The target was a BrnT family toxin from Coriobacteriales, and the sequence used may represent a single domain of the protein. The binding site lay along a strand of its β-sheet and extended onto neighboring strands, loops and a helix near the C-terminus. The binder was a 124-residue nanobody (VHH), numbered sequentially rather than by an antibody scheme.

Target sequence: MKEDYEFEWDSEKAKTNSHKHGISFPEAETIWDDPQALEVHLVSDPEDRWAIIGRTAKDCYLTAIFTWRDSRIRIISARKSTKKEIDSYEKYQ

Starting nanobody: QVQLVESGGGLVQAGGSLKVSCAASGRTVDDLDTAWFRQAPGKEREFVSGIYFLGLINYADSVKGRFTISRDNTKNTVSLQMDSLKPEDTAVYYCAADEPSRIGRGVRIKWEYWGQGTQVTVSS

Co-folded model of the target and the binder:
């Protein structure tokens, strides 16, 4: 059963991300619908961050950095996944 | 079973550099979440830097720009290059590792494996 996630982001960071990586944050939201997605905890201070790698609705491998704001997912950045990330995605199934 | 052994600690003058290394056995470091923590006398253990199984890297704010974490799959080591050292960097440095998170949301790293630590002392 899919979780019903709510998303947010800084609009200026979304624009910068799109120019730099060619990836829109709305497209990145669909990573969270991938039941095979891998989520990595990144120890950080003052707030923890997370990375998620998975396939989008367009069947592309993306890696997103995010944090939790209450029950909402705040997308910080998103880009095409590296070969190492894709290999890990396939290995840890 | 994963075993971790730190090395490379020592005494260094403020402003100097030092590299600590963590040799892993039992698993390939490329398949683990790994991190460096440190503990100064009378203080709680604190996160320094992590390099994760996906290849992502992060740093505590207090060391960002001065320390560099790296992974060498040939030697099966994780290293921390420490530049521009300050007396407040004096601590026992610990290597830690954990299995990657299972597929699922919100699973935090538990840091199951720890080395014995290596002392780094930065003199004024």
């Amino acid at each position: 059963m899919k979780e019903d996630y709510e998303f947010e982001w800084d609009s200026e960071k979304a624009k910068t991300n799109s120019h730099k990586h060619g990836i829109s944050f709305p497209e990145a939201e669909t990573i969270w619908d991938d039941p095979q997605a891998l989520e990595v905890h990144l120890v950080s201070d003052p707030e923890d961050r997370w990375a998620i790698i998975g396939r989008t609705a367009k069947d592309c491998y993306l890696t997103a950095i995010f944090t939790w704001r209450d029950s909402r997912i705040r997308i910080i950045s998103a880009r095409k996944s590296t070969k190492k990330e894709i290999d890990s995605y396939e290995k840890y199934q | 079973q994963v075993q971790l052994v730190e090395s490379g600690g020592g005494l260094v003058q403020a402003g100097g550099s030092l590299k600590v290394s963590c040799a892993a056995s039992g698993r390939t470091v490329d398949d683990l979440d790994t991190a460096w923590f440190r503990q100064a006398p009378g203080k709680e253990r604190e996160f320094v830097s992590g390099i994760y199984f996906l290849g992502l890297i992060n740093y505590a704010d207090s060391v960002k720009g001065r320390f560099t974490i790296s992974r060498d799959n040939t030697k099966n080591t994780v290293s921390l290059q420490m530049d521009s050292l300050k007396p407040e960097d004096t601590a026992v440095y610990y290597c830690a590792a954990d299995e990657p998170s299972r597929i699922g949301r919100g699973v935090r790293i538990k840091w199951e494996y720890w080395g014995q630590g290596t002392q780094v002392t930065v003199s004024s």

All structures, and all verdicts on whether a mutation strengthened, weakened or maintained binding, came from calculation rather than experiment. Each mutant was made from, and compared with, the best nanobody available at that point, called the template. In the starting model, CDR2 and CDR3 met the target strand running from Leu38 to Val43, while CDR1 formed salt bridges with target Lys84 and Lys91.

## Mutant 1: D33G

D33G, in CDR1, left computed binding essentially unchanged. Neither the aspartate nor the glycine held a steady contact with the target. A few CDR3 interactions disappeared, including the salt bridge from binder Arg108 to target Asp48, but at no evident net cost. The starting design remained the template.

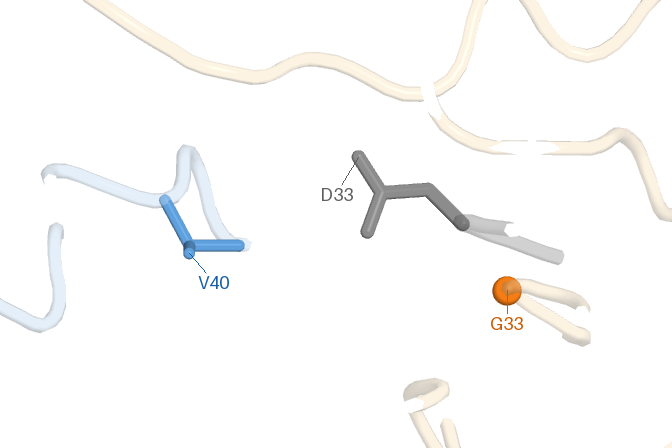
D33G near target Val40, with the old side chain in gray, the new one in orange and target residues in blue. Throughout, dashed lines are the polar contacts of just the one model drawn; the text counts only contacts that most of the models share.

## Mutant 2: L54R/R108S

L54R/R108S was expected to reduce affinity severely and was discarded. Leu54 of CDR2 had rested against target Val40, Ile53 and Glu85, while Arg108 of CDR3 had lain against target His41 and Trp50 and paired with Asp48. The mutant could not be placed reliably on the target. Putting a charge into a largely nonpolar patch and removing a salt bridge were both plausible causes, but their effects could not be separated.

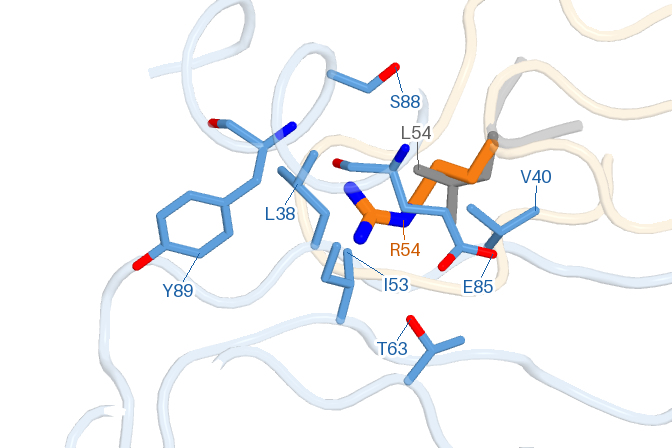
L54R, laid onto the template's pose, with target residues including Val40, Ile53 and Glu85.

## Mutant 3: L54F

The calculation disfavored L54F, so leucine was retained. The phenylalanine still met target Val40 and Glu85, but it contacted Ala51 in place of Ile53. Because both side chains are hydrophobic, the result suggested that shape mattered here, with a broad, rigid ring fitting less well than a branched aliphatic group.

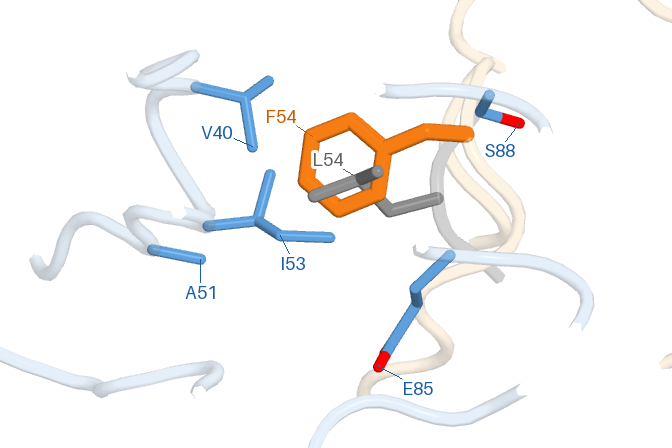
L54F with target Val40, Ala51, Ile53, Glu85 and Ser88.

## Mutant 4: N58L/W111I

Computed binding fell sharply with N58L/W111I, and the pair was rejected. In the template, Asn58 of CDR2 hydrogen-bonded to the backbone of target Val43, and Trp111 of CDR3 leaned on the same residue. Both partners of Val43 were thus altered at once. No dependable binding arrangement emerged, and this mutant alone could not show which mutation was responsible.

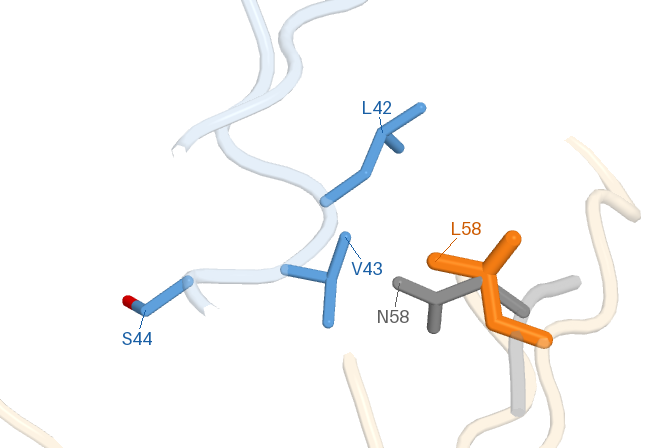
N58L with target Leu42, Val43 and Ser44.

## Mutant 5: D30A/G106S

D30A/G106S was computed to be unfavorable and was not kept. Alanine at CDR1 position 30 abolished the salt bridge to target Lys84. In CDR3, Gly106 had grazed target Glu39 and Trp50, whereas serine grazed only Glu39. The loop gained backbone hydrogen bonds to target Glu39 and Tyr92, but binder Phe53 and Ile103 lost their hold on target Val40 and Leu38, respectively. Either the missing charge pair or a less flexible loop could have contributed.

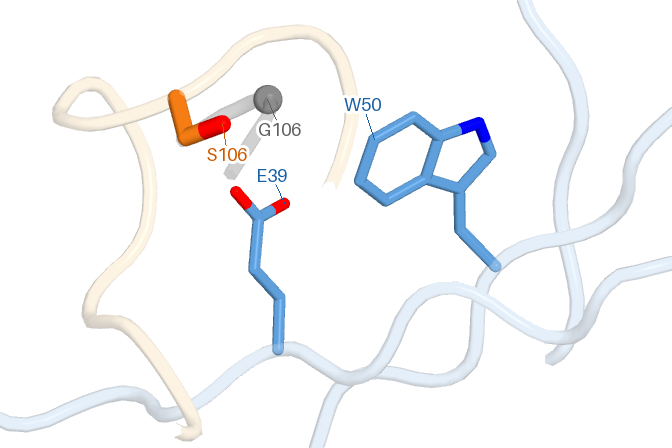
G106S with target Glu39 and Trp50.

## Mutant 6: F53G/L54W

F53G/L54W, in CDR2, was expected to reduce affinity, leaving the template unchanged. Phe53 had covered target Leu38, Val40 and Tyr92, while glycine merely brushed Lys84. Trp54 preserved the leucine's contacts and added target Ser88, but binder Tyr52 and Arg105 lost hydrogen bonds to the target. A larger ring at position 54 apparently could not replace the one removed next door, although it may also have been a liability itself.

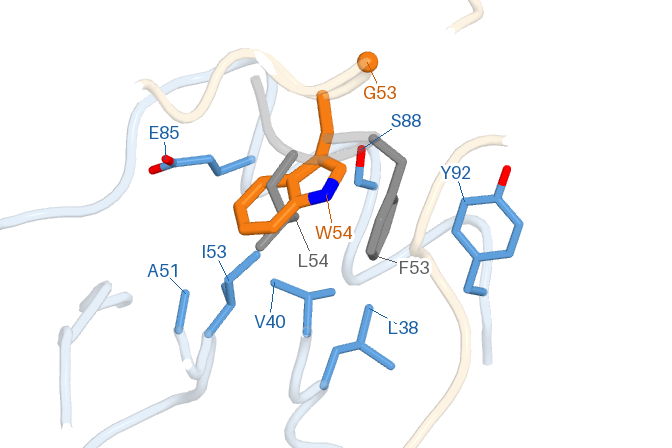
F53G/L54W with target residues including Leu38, Val40, Ile53, Ser88 and Tyr92.

## Mutant 7: L54I

L54I was expected to enhance affinity and became the template. Isoleucine stayed against target Val40 and Ile53 and exchanged the contact with Glu85 for one with Ser88. The gain came despite loss of the salt bridge between binder Arg105 and target Glu39. Since leucine and isoleucine are isomers, branching closer to the backbone probably gave a better fit to this patch.

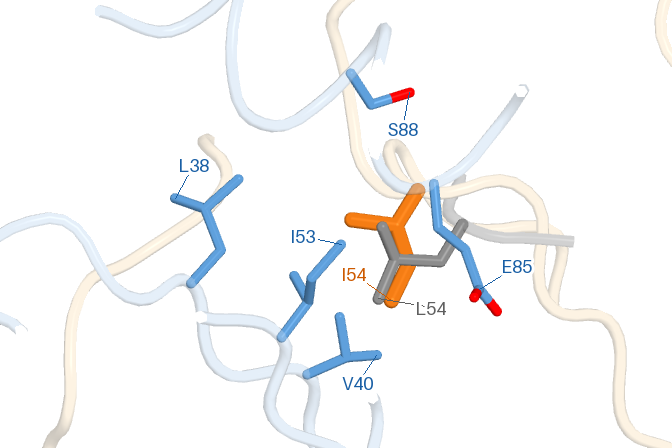
L54I with target Leu38, Val40, Ile53, Glu85 and Ser88.

## Mutant 8: N58S/R102K

Computed binding went down with N58S/R102K, which was set aside. Serine preserved the hydrogen bond from position 58 to the backbone of target Val43. In the template's CDR3, Arg102 hydrogen-bonded to target Gln36 and spread across Gln36, Leu38 and Tyr92, whereas lysine reached only Leu38. This pointed to a role for the flat guanidinium group beyond its charge, though neither mutation was examined alone.

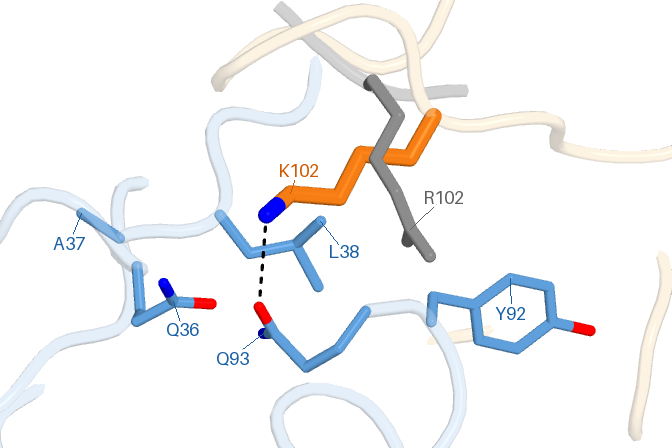
R102K, with the template laid onto the mutant's pose, near target Gln36, Leu38 and Tyr92.

## Mutant 9: I103T

The CDR3 mutation I103T was favored by the calculation and joined L54I in the template. In the preceding model, Ile103 lay against target Trp32, Ala37 and Ile52, whereas threonine had no persistent partner. The contacts therefore did not explain the gain. A smaller, more polar side chain may have suited the loop's conformation better.

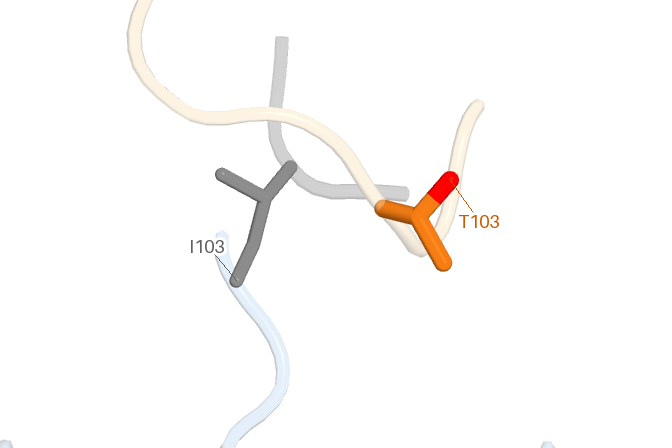
I103T, with the template laid onto the mutant's pose and no target residue close enough to be drawn.

## Mutant 10: W111M

W111M was computed to be strongly unfavorable, and tryptophan was retained. The indole had pressed against target Val43, which methionine scarcely reached. A new contact between framework Phe47 and target Ser44 did not compensate. The large, rigid ring probably both covered Val43 and supported CDR3, a role that would also account for the severe result of mutant 4, with isoleucine here.

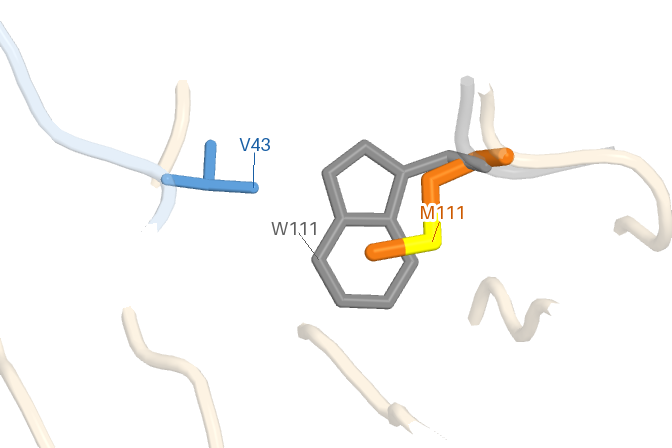
W111M with target Val43.

## Mutant 11: D98R

D98R, in CDR3, lowered computed binding and was not adopted. Asp98 had no lasting target contact, whereas arginine hydrogen-bonded to target His41, including its backbone. However, binder Ile109 lost its backbone hydrogen bond and packing with His41, and binder Gly106 lost its bond to target Glu39. On this template, the arginine seemed to displace existing interactions rather than add to them.

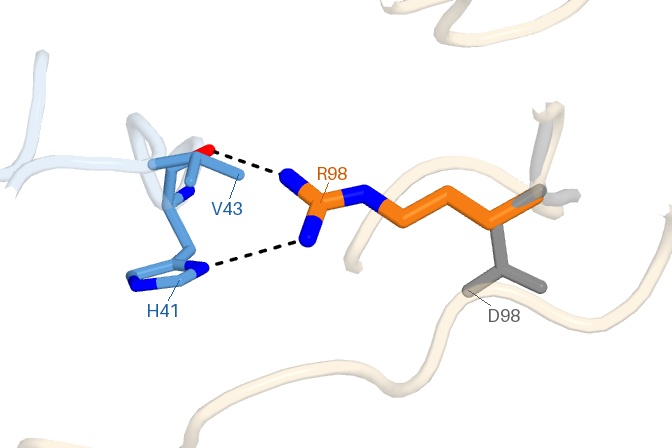
D98R with target His41 and Val43.

## Mutant 12: R105G

R105G was disfavored by the calculation, so the template stood. In the current model, Arg105 of CDR3 lay along target Tyr5 and Trp68 and again formed a salt bridge with Glu39. Glycine only skimmed Glu39 and Trp68, and the neighboring binder Gly106 lost its backbone hydrogen bond to Glu39. Arginine appeared well suited to this mixed aromatic and acidic surface, and consecutive glycines may also have loosened the loop.

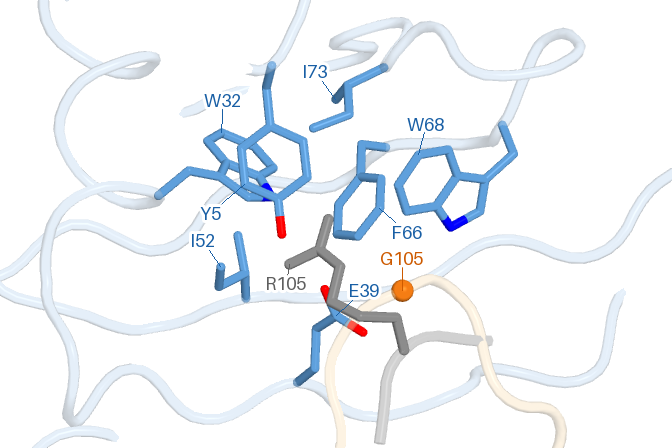
R105G with target residues including Tyr5, Glu39 and Trp68.

## Mutant 13: N58L/D98R

Computed binding went up with N58L/D98R, and both mutations entered the template. Leu58 gave up the hydrogen bond to target Val43 and nestled against Leu42. Arg98 bonded to His41 as in mutant 11, but now also reached the backbone of Leu42. Binder Tyr52 shifted its hydrogen bond from target Val43 to Leu42, and binder Arg102 and Thr103 gained bonds to the backbone of target Ala37 and Glu39, respectively. The salt bridge from binder Asp31 to target Lys91 was lost, as was the contact of binder Phe53 with target Leu38.

Since D98R alone had been unfavorable on the same template, Leu58 made the difference, perhaps by letting the nanobody settle differently along the strand. N58L was not examined alone, so the arginine's share of the gain was uncertain.

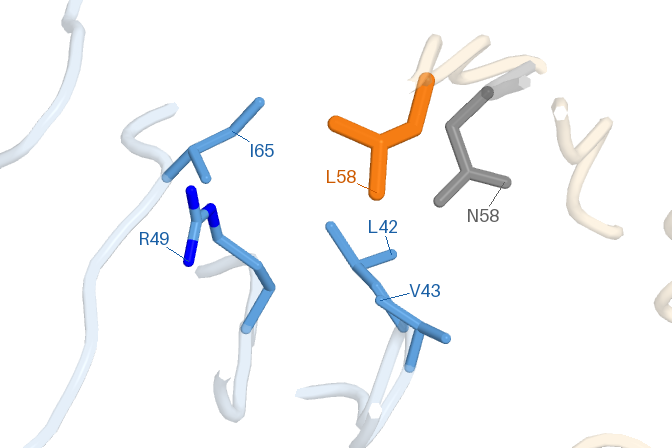
N58L with target Leu42, Val43, Arg49 and Ile65.

## Mutant 14: R98F

A large drop in affinity was predicted for R98F, which was rejected. Phenylalanine touched target Val43 but could not reproduce the arginine's hydrogen bonds to His41 and Leu42. Binder Tyr52 switched back to target Val43, binder Leu56 lost its contact with target Leu42, and binder Arg102 lost its bond to target Ala37. With Leu58 present, a long hydrogen-bond donor at position 98 seemed to hold the new arrangement together.

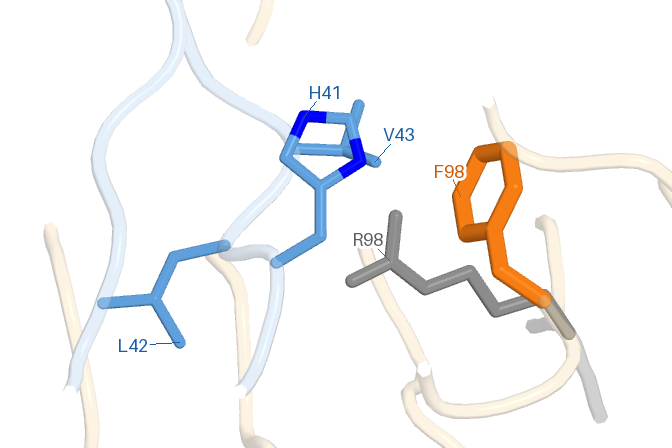
R98F with target His41, Leu42 and Val43.

## Mutant 15: R108N

R108N was computed to be unfavorable and was not carried forward. Arg108 had lain against target His41 and Asp48, forming a salt bridge with the latter, while the shorter, neutral asparagine made no sustained contact. Although some contacts appeared elsewhere, binder Thr103 and Val107 lost hydrogen bonds to target Glu39, His41 and Trp50. Position 108 therefore appeared to help anchor the surrounding loop.

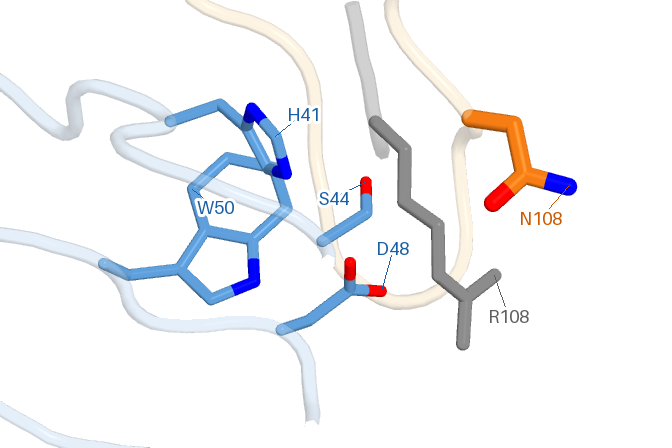
R108N with target His41, Ser44, Asp48 and Trp50.

## Mutant 16: R108K

R108K was expected to have little effect on affinity, and the template kept its arginine. Lysine retained both the packing against target His41 and Asp48 and the salt bridge, while framework Phe47 gained contact with target Asp45. Together with mutant 15, this suggested that reach and positive charge mattered more here than the guanidinium group itself.

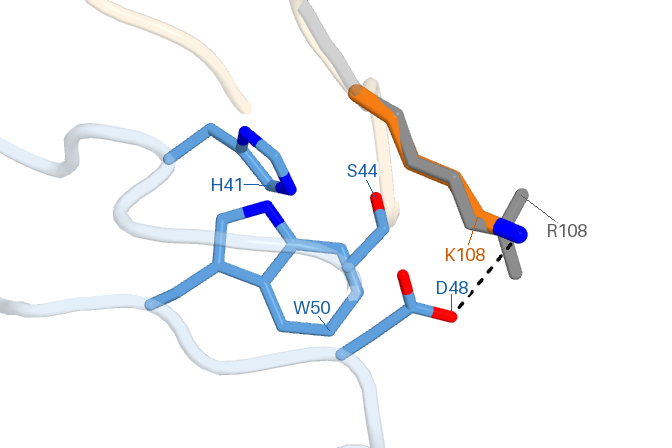
R108K with target His41, Ser44, Asp48 and Trp50.

## Overall design and interface preferences

The best design was mutant 13, carrying L54I/N58L/D98R/I103T. Its computed binding was far better than that of the starting nanobody, and its interface was predicted with confidence.

Final nanobody: QVQLVESGGGLVQAGGSLKVSCAASGRTVDDLDTAWFRQAPGKEREFVSGIYFIGLILYADSVKGRFTISRDNTKNTVSLQMDSLKPEDTAVYYCAAREPSRTGRGVRIKWEYWGQGTQVTVSS

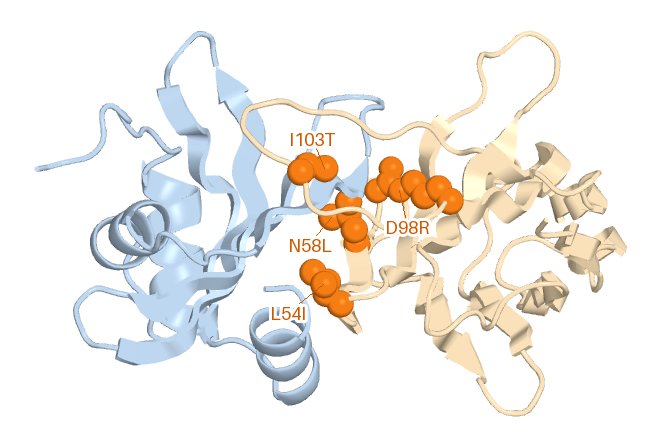
The final complex, with the target in pale blue, the binder in pale orange and the side chains that differ from the start as orange spheres.

The predictions favored a binder that covered the nonpolar side chains of the target's Leu38–Val43 strand while hydrogen-bonding to its backbone. In CDR2, this meant a compact aliphatic residue at position 54, preferably isoleucine, against target Val40 and Ile53. Binder Phe53 lay on target Val40 and Tyr92, and binder Tyr52, Leu56 and Leu58 gathered around target Leu42. In CDR3, the calculations preferred tryptophan at 111, threonine over isoleucine at 103, and arginine at 98 for target His41 and Leu42, provided that Leu58 accompanied it.

Around this core, they favored arginine or lysine at 108 for target Asp48 and arginine at 105 near target Glu39 and Trp68. Evidence for keeping Phe53, Arg102 and the salt bridge from binder Asp30 to target Lys84 came only from double mutants, and position 33 tolerated glycine. The predictions argued against aromatic or charged residues at 54 (only phenylalanine was examined alone), smaller side chains at 111, truncation at 105 or 108, and phenylalanine at 98.